Side-chain changes in a minibinder against a Nisaea DUF1971 protein

The binder covered a patch of the DUF1971 domain-containing protein from Nisaea where exposed strands, a short helix and neighboring loops mixed aromatic side chains with positive charges.

Target sequence: MSTGTGARPALPPGAQHYSSSPRFTEVTVPAKLTGLHRTKPGVWGRLVVEEGALTFIEPGPAEYTDRLAAGEVEVIAPERPHRVAVDGPVVFLVEFYRE

Starting binder, 94 residues: SENARQDSVKARLEAAGGEGQAKAQEIFRQLILLIFLGEVVPGSASAAETEREFKREARALLKKAKKLRKKVKSKKLKEVLTEIIEMIEELIAQ

Modelled complex:
Amino acid sequence: MSTGTGARPALPPGAQHYSSSPRFTEVTVPAKLTGLHRTKPGVWGRLVVEEGALTFIEPGPAEYTDRLAAGEVEVIAPERPHRVAVDGPVVFLVEFYRE
Amino acid sequence: SENARQDSVKARLEAAGGEGQAKAQEIFRQLILLIFLGEVVPGSASAAETEREFKREARALLKKAKKLRKKVKSKKLKEVLTEIIEMIEELIAQ
């Protein structure tokens, strides 16, 4: 369930999975993920929620938010400022792709 | 390039084998996580706190890498762990 405007980024066809984070919970999520950050140039992510829910946020004049429940995914484009809000039980990970 | 360096370290870890290889691979995976999550946006409300936690995590990883390097017997593993340690030190220095 999302709010905001504009087309959402899609993983480019040539991007290849390189590494995945460990699974995080509401207790173990790193501060960098809940704080505002951006991935390295050329690095895409897929935010994968396995249990519970969290909110993906891209702040800005046209703020984008997306509440992700179990089984849902958000694509994270390189260099775009973003964060997650964790307000309850969740199990999630990030899959990293390089262009 | 950074990609080439990362790929070389990954390949050297795989080829080295031996006792401690799995732990070295896990340290490298954690290093990649710290690198790929990228950078804190300057001036954001929590930027200073987030950067302090990032540096704390990177320093903890550095200690793990140095401890493992002392433990492993393989010259190949010691050499690749030295490269991983240098990468972590560069990350902390940013």

The target's strands presented Tyr18, Val43, Phe96 and Arg98, its helix presented Ala31, Lys32 and Leu33, and an adjoining loop ran from Gly35 to Lys40. The binder met this surface with three helices and the loop following helix 2. All structures and binding changes described here were predicted by a computational model, and none was observed experimentally. Each variant was made from, and compared with, the template, meaning the best design up to that point.

1. Ile32→Tyr, in binder helix 2, weakened the modelled interaction. The isoleucine had rested against target Tyr18. The tyrosine instead hydrogen-bonded to target Ser19 and the backbone of Ser20 and Ser21, and reached Pro22 and Phe96. The binder shifted, gaining contacts with target Pro22 and Phe24 while helix 1 gave up links to Tyr18, Lys40 and Arg98. The new bonds apparently did not repay that displacement, and the starting design remained the template.

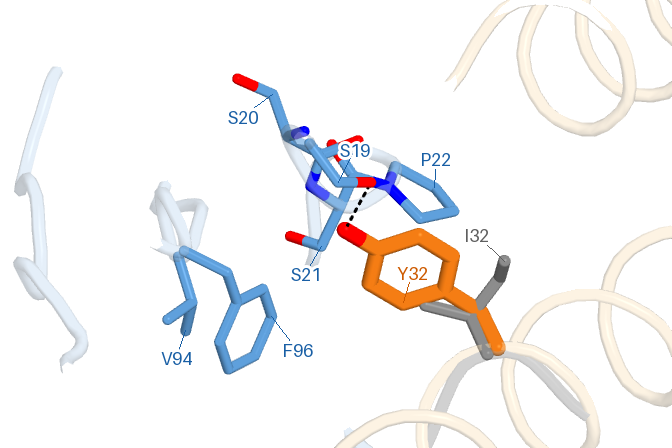
Ile32→Tyr near target Ser19, Ser20, Ser21, Pro22 and Phe96, with the old side chain in gray overlaid on the new pose, the new one in orange and target residues in blue. The close-ups each come from a single predicted structure, whose polar contacts are dashed; the text follows the consensus of the predictions, so the two can differ.

2. Phe36→Val, also in helix 2, was computed to be unfavorable. The ring had lain among target Tyr18, Val43, Phe96 and Arg98, whereas valine touched only Ser21 and Phe96 in a different binding pose. A short, branched side chain probably could not span the same site.

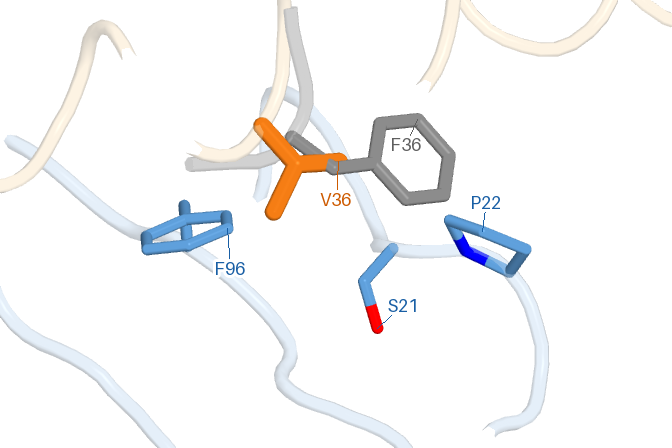
Phe36→Val with target Ser21, Pro22 and Phe96.

3. With Val41→Leu and Ser46→Thr together in the binder's loop, the modelled interaction got weaker. Val41 had paired backbones with target Leu36 and nestled against Leu36, His37 and Pro81. In the altered pose, leucine paired with target Arg38 and lay against Arg38 and Lys40. Ser46 had only grazed target Gly35, and threonine found no lasting contact. The changed pairing was a plausible cause, though neither change was tested alone.

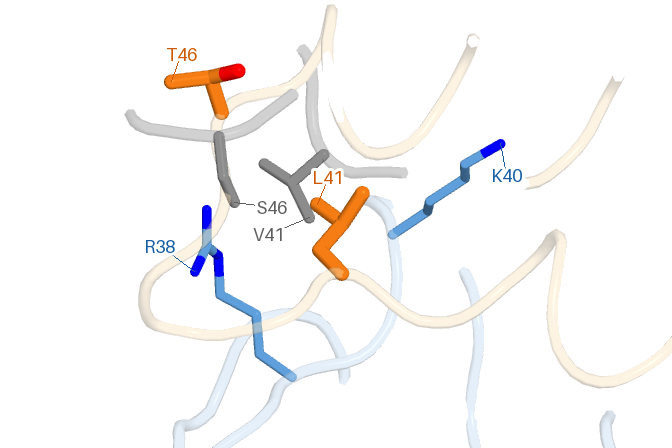
Val41→Leu and Ser46→Thr, shown with target Arg38 and Lys40.

4. Asp7→Thr in helix 1, combined with Phe36→Asp, left the modelled interaction about the same, and the template was kept. Threonine gave up the salt bridge to target Arg98, and binder Gln6, Lys10 and Ile32 lost contact with target Tyr18. The new Asp36, however, hydrogen-bonded to target Tyr18 and Ser19 and still touched Phe96. These polar contacts may have offset the losses, but the two effects could not be separated.

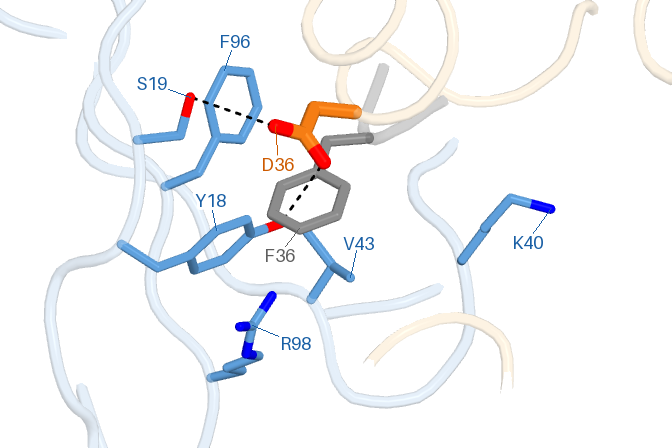
Phe36→Asp with target Tyr18, Ser19, Lys40, Val43, Phe96 and Arg98.

5. Asp7→Ala on its own made the modelled interaction much weaker. Alanine could not form the salt bridge to target Arg98 and only brushed Tyr18, which also lost its contacts with binder Gln6 and Lys10. The aspartate seemed to help hold helix 1 against the strands, and here there was no Asp36 that might compensate.

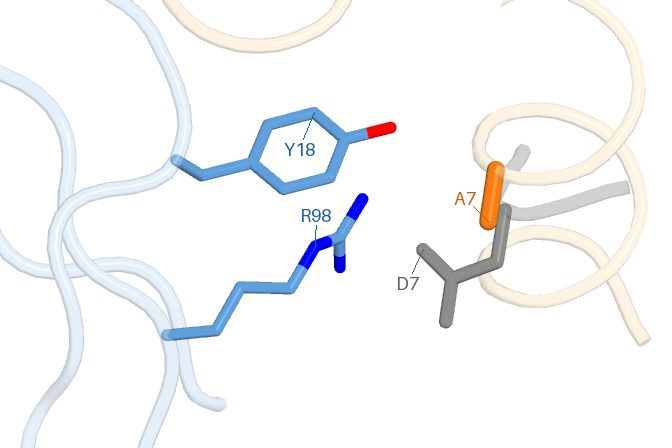
Asp7→Ala with target Tyr18 and Arg98.

6. Asp7→Gly was computed to be unfavorable. The bridge to target Arg98 and the Gln6 and Lys10 contacts with target Tyr18 disappeared again, along with the bridge from binder Glu2 to target Lys40. This also suggested a loosened helix 1, although the contacts did not explain why glycine cost less than alanine.

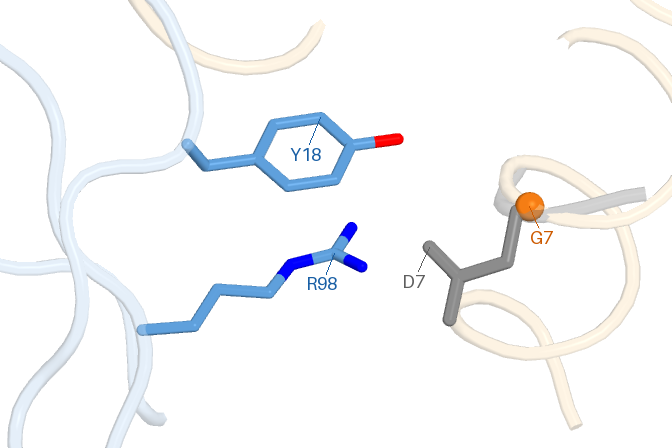
Asp7→Gly with target Tyr18 and Arg98.

7. Pairing Leu33→Met in helix 2 with Glu39→Ser in the loop greatly weakened the modelled interaction. The pose changed, and binder position 33 moved from target Ser21 and Phe96 to Phe24 and Pro30. Glu39 had held target Arg38 through both a salt bridge and backbone pairing. Serine instead paired with target Lys40, hydrogen-bonded to Tyr18 and touched Phe96. Losing the charge may have let the loop slip, but methionine could have contributed too.

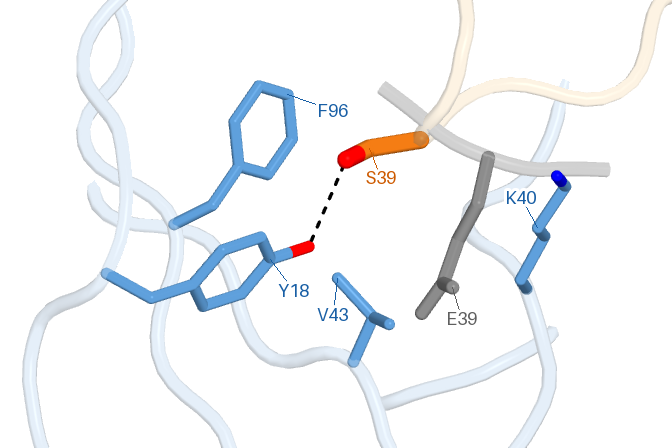
Glu39→Ser with target Tyr18, Lys40, Val43 and Phe96.

8. Leu33→Arg was computed to be roughly neutral and was not adopted. Arginine kept leucine's contacts with target Ser21 and Phe96 and extended to Phe24, while binder Asp7 gained a hydrogen bond to target Tyr18. The hydrocarbon stretch of arginine probably stood in for leucine, with no net benefit from the extra reach.

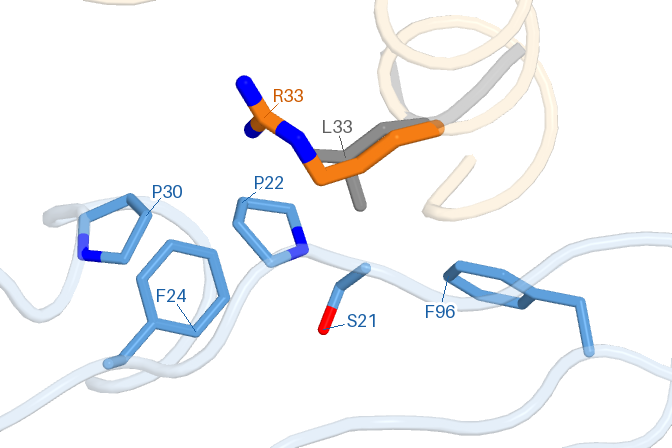
Leu33→Arg with target Ser21, Pro22, Phe24, Pro30 and Phe96.

9. The modelled interaction got weaker with Glu39→Val. As with serine, the hold on target Arg38 vanished and the backbone paired with Lys40 in a different pose. Valine settled against target Val43 and Phe96, but that hydrophobic contact seemed a poor exchange for a charge pair that helped position the loop.

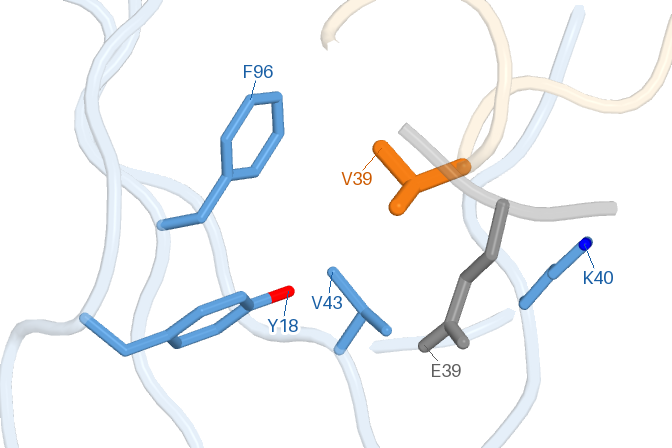
Glu39→Val with target Tyr18, Lys40, Val43 and Phe96.

10. Glu2→Ile, at the start of helix 1, made little difference to the modelled interaction, so the template stayed. The salt bridge to target Lys40 was lost, and isoleucine merely skimmed Tyr18 in a new pose. The bridge appeared dispensable, though the rearrangement made its own contribution hard to judge.

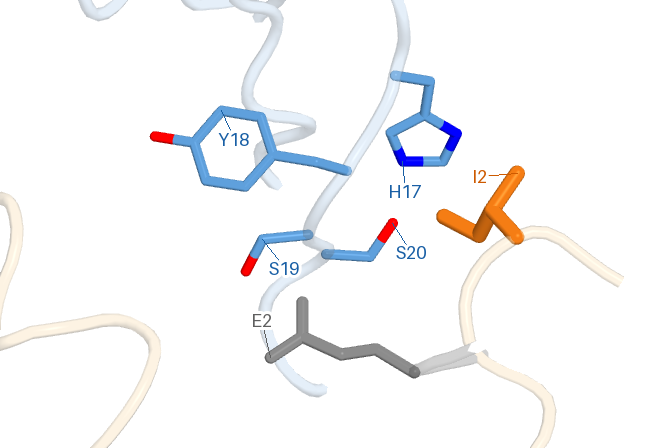
Glu2→Ile with target His17, Tyr18, Ser19 and Ser20.

11. Glu57→Met, in helix 3, was computed to be unfavorable. Glutamate had made only glancing contact with target Pro30, and methionine made none consistently, yet the binder took another pose. The local contacts did not account for this result. Removing a negative charge near a positively charged surface was one possible cause.

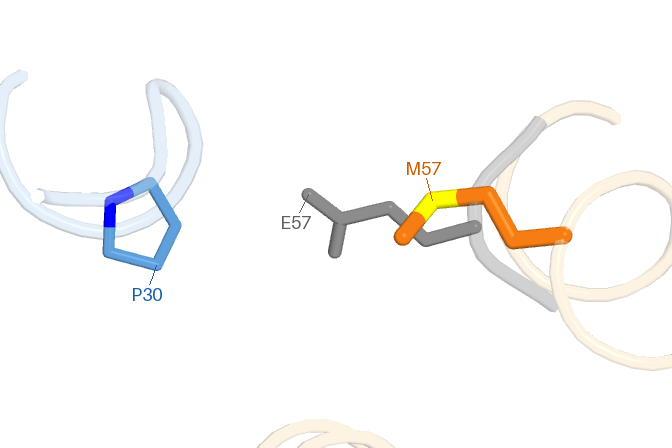
Glu57→Met with target Pro30.

12. After Lys10→Leu in helix 1, the modelled interaction was essentially unchanged, and the variant was set aside. Lysine had lain against target Tyr18, while leucine had no stable partner. Binder Glu2, Leu37 and Glu53 also lost contacts with target Lys40, Lys32 and Ala31, respectively. Together these seemed to contribute little in this variant.

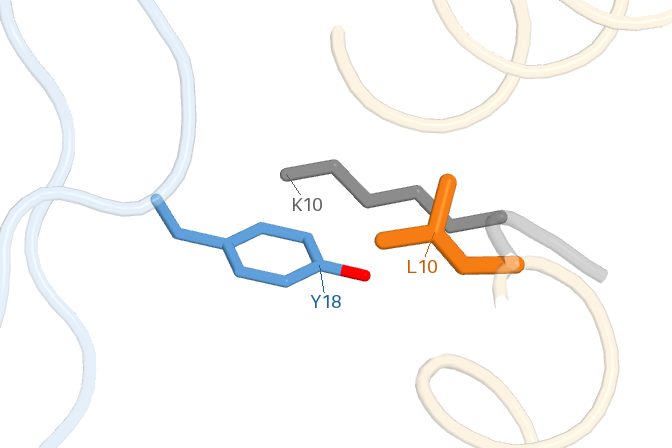
Lys10→Leu with target Tyr18.

13. Glu2→Gln together with Leu37→Arg, at the end of helix 2, was computed to be strongly unfavorable. Glutamine lost the bridge to target Lys40. Leucine had fitted against target Lys32, Leu33 and Phe96, but arginine hardly reached Lys32. Binder Lys10 also left target Tyr18, and binder Glu53 left target Ala31. Since Glu2→Ile had been tolerated, a bulky positive group beside target Lys32 was the likelier problem, although it was not tested alone.

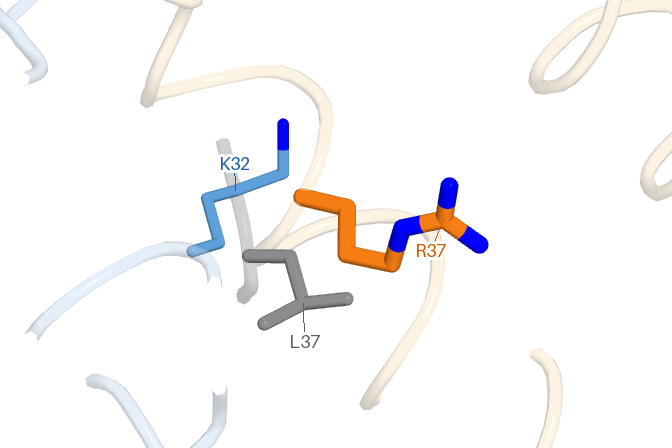
Leu37→Arg with target Lys32.

14. Phe54→Tyr, in helix 3, was computed to be about neutral and was not carried forward. Either ring rested against target Lys32, and binder Asn3 gained a hydrogen bond to target Arg98 elsewhere. The added hydroxyl found no partner on the target, which was consistent with the ring providing the contact.

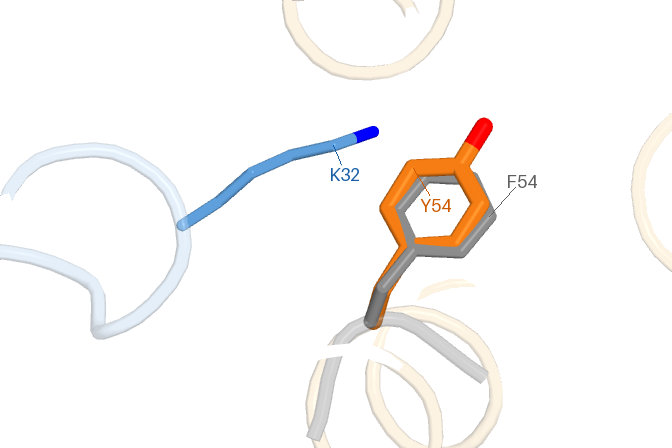
Phe54→Tyr with target Lys32.

15. With Leu33→Ala the modelled interaction got stronger, and this variant became the template. Alanine still touched target Ser21 and Phe96. New hydrogen bonds joined binder Asp7 to target Tyr18, the backbone of binder Leu34 to target Lys32, and the backbones of binder Phe36 and target Lys40. Binder Leu37 lost its contact with target Lys32. The smaller side chain may have let helix 2 settle into better hydrogen-bonding geometry than leucine or arginine allowed.

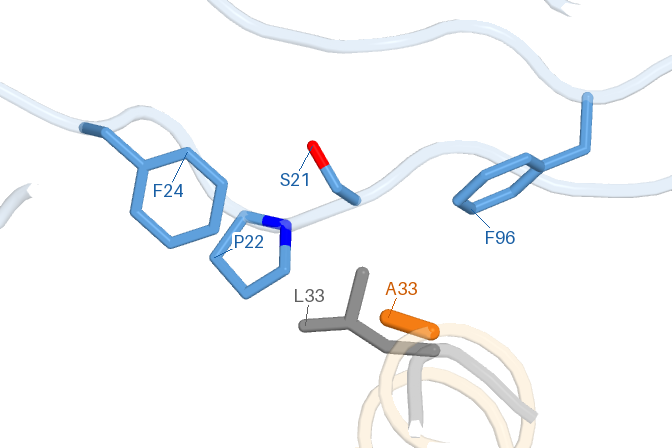
Leu33→Ala with target Ser21, Pro22, Phe24 and Phe96.

16. Leu34→Phe, the next position along helix 2, was computed to be favorable and joined Ala33 in the template. The backbone hydrogen bond to target Lys32 persisted, and the differences lay elsewhere. Binder Gln30 met target Pro22, Leu37 regained target Lys32, and Asp7 added a backbone hydrogen bond with target Tyr18. Binder Gln6, Leu37 and Thr50 lost contacts with target Arg98, Val94 and Lys32, respectively. The ring may have adjusted how the helix sat, but no direct contact explained the gain.

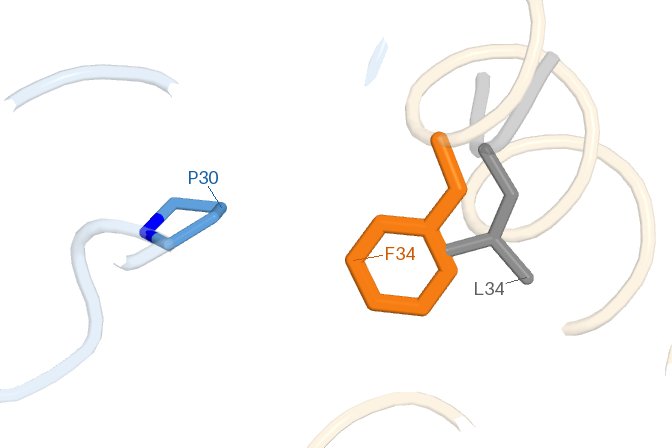
Leu34→Phe with target Pro30.

17. Val41→Ser made the modelled interaction far weaker. The packing against target Leu36, His37 and Pro81 was lost, and the pose changed. Backbone pairing moved from target Leu36 to Arg38, as it had in the Leu41 variant. Valine's compact, branched shape, well suited to an extended backbone, probably held the loop in register better than either replacement.

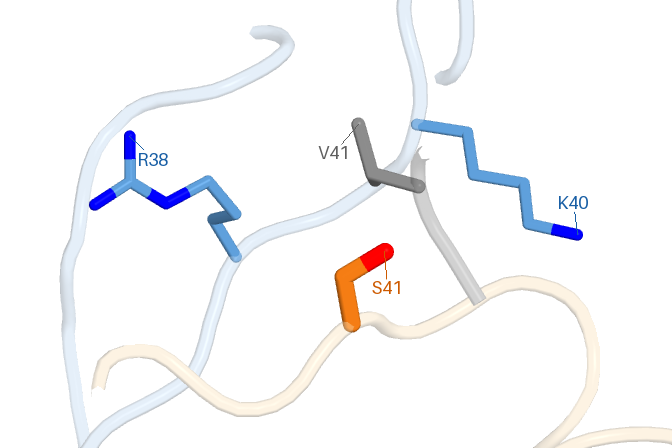
Val41→Ser with target Arg38 and Lys40.

18. Ile32→Thr was computed to be unfavorable. Threonine still touched target Tyr18, so the pattern of contacts offered no clear explanation. A smaller, more polar side chain presumably covered the aromatic ring less well. Taken with the tyrosine variant, this suggested a preference for a medium-sized aliphatic residue.

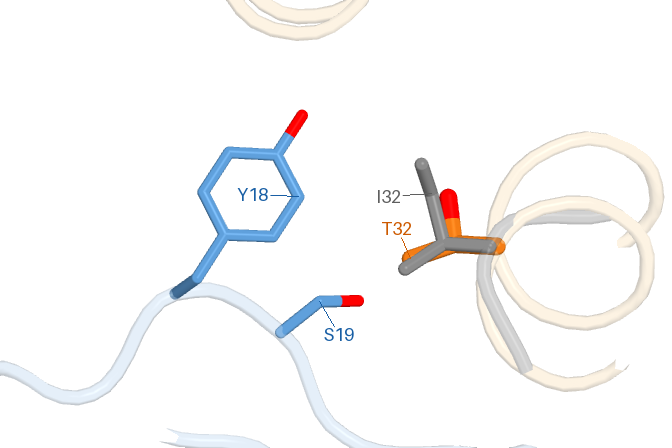
Ile32→Thr with target Tyr18 and Ser19.

19. Asn3→Asp in helix 1 and Leu37→Ala together strengthened the modelled interaction, giving a new template. Aspartate turned a hydrogen bond with target Arg98 into a salt bridge. Leucine had pressed against target Lys32, Leu33, His37 and Phe96, whereas alanine only lightly touched these and the nearby Arg38 and Thr39. Binder Phe34 gained contact with target Pro30, and binder Ile35 left target Lys40. The added charge, reduced crowding or both could have been responsible.

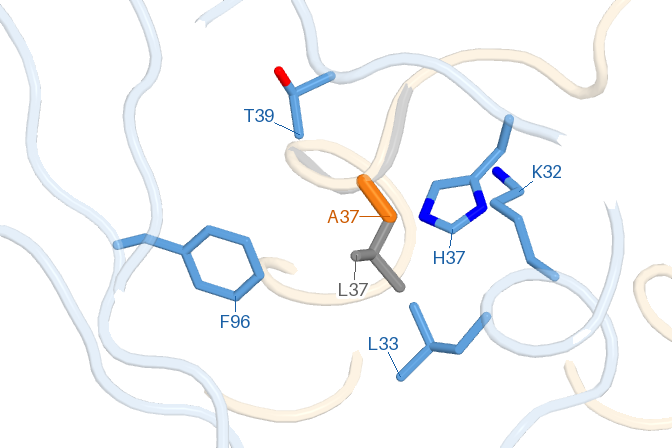
Leu37→Ala with target Lys32, Leu33, His37, Thr39 and Phe96.

The best design overall carried Asn3→Asp, Leu33→Ala, Leu34→Phe and Leu37→Ala. Its modelled interaction was far stronger than that of the starting binder, and its interface was predicted with confidence.

Final binder: SEDARQDSVKARLEAAGGEGQAKAQEIFRQLIAFIFAGEVVPGSASAAETEREFKREARALLKKAKKLRKKVKSKKLKEVLTEIIEMIEELIAQ

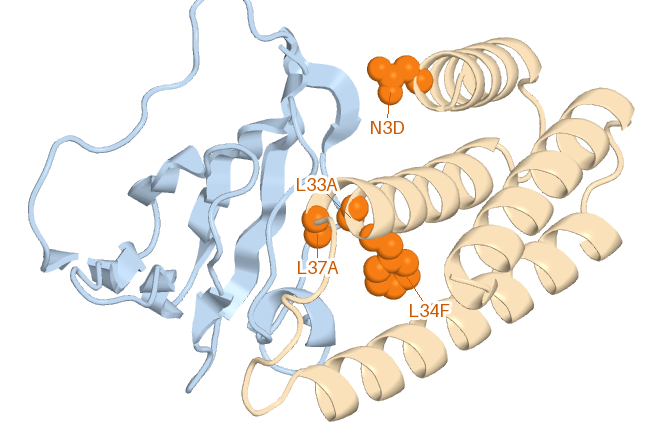
The final complex, with the target in pale blue, the binder in pale orange and side chains that differ from the start as orange spheres.

Overall, the predictions favored acidic binder residues facing the target's arginines: Asp7 at Arg98, Glu39 at Arg38, and possibly Asp3, also at Arg98. They favored binder Ile32 against target Tyr18, and Val41 against target Leu36, His37 and Pro81, with the loop backbones paired in their original register. Binder Phe36 suited the site formed by target Tyr18, Val43, Phe96 and Arg98, although aspartate was tolerated there alongside Thr7. Along helix 2, the preference was for a small residue at 33, facing target Ser21 and Phe96, and phenylalanine at 34, near target Pro30. Alanine at 37 was supported only in combination with Asp3. Binder positions 2, 10 and 54 accepted the single changes tried without predicted gain.

The predictions argued against uncharged residues at binder positions 7 and 39, tyrosine or threonine at 32, valine at 36, serine and probably leucine at 41, methionine at 57, and probably arginine at 37. The favorable variants all preserved the existing pose, while none that repositioned the binder was predicted to bind more strongly.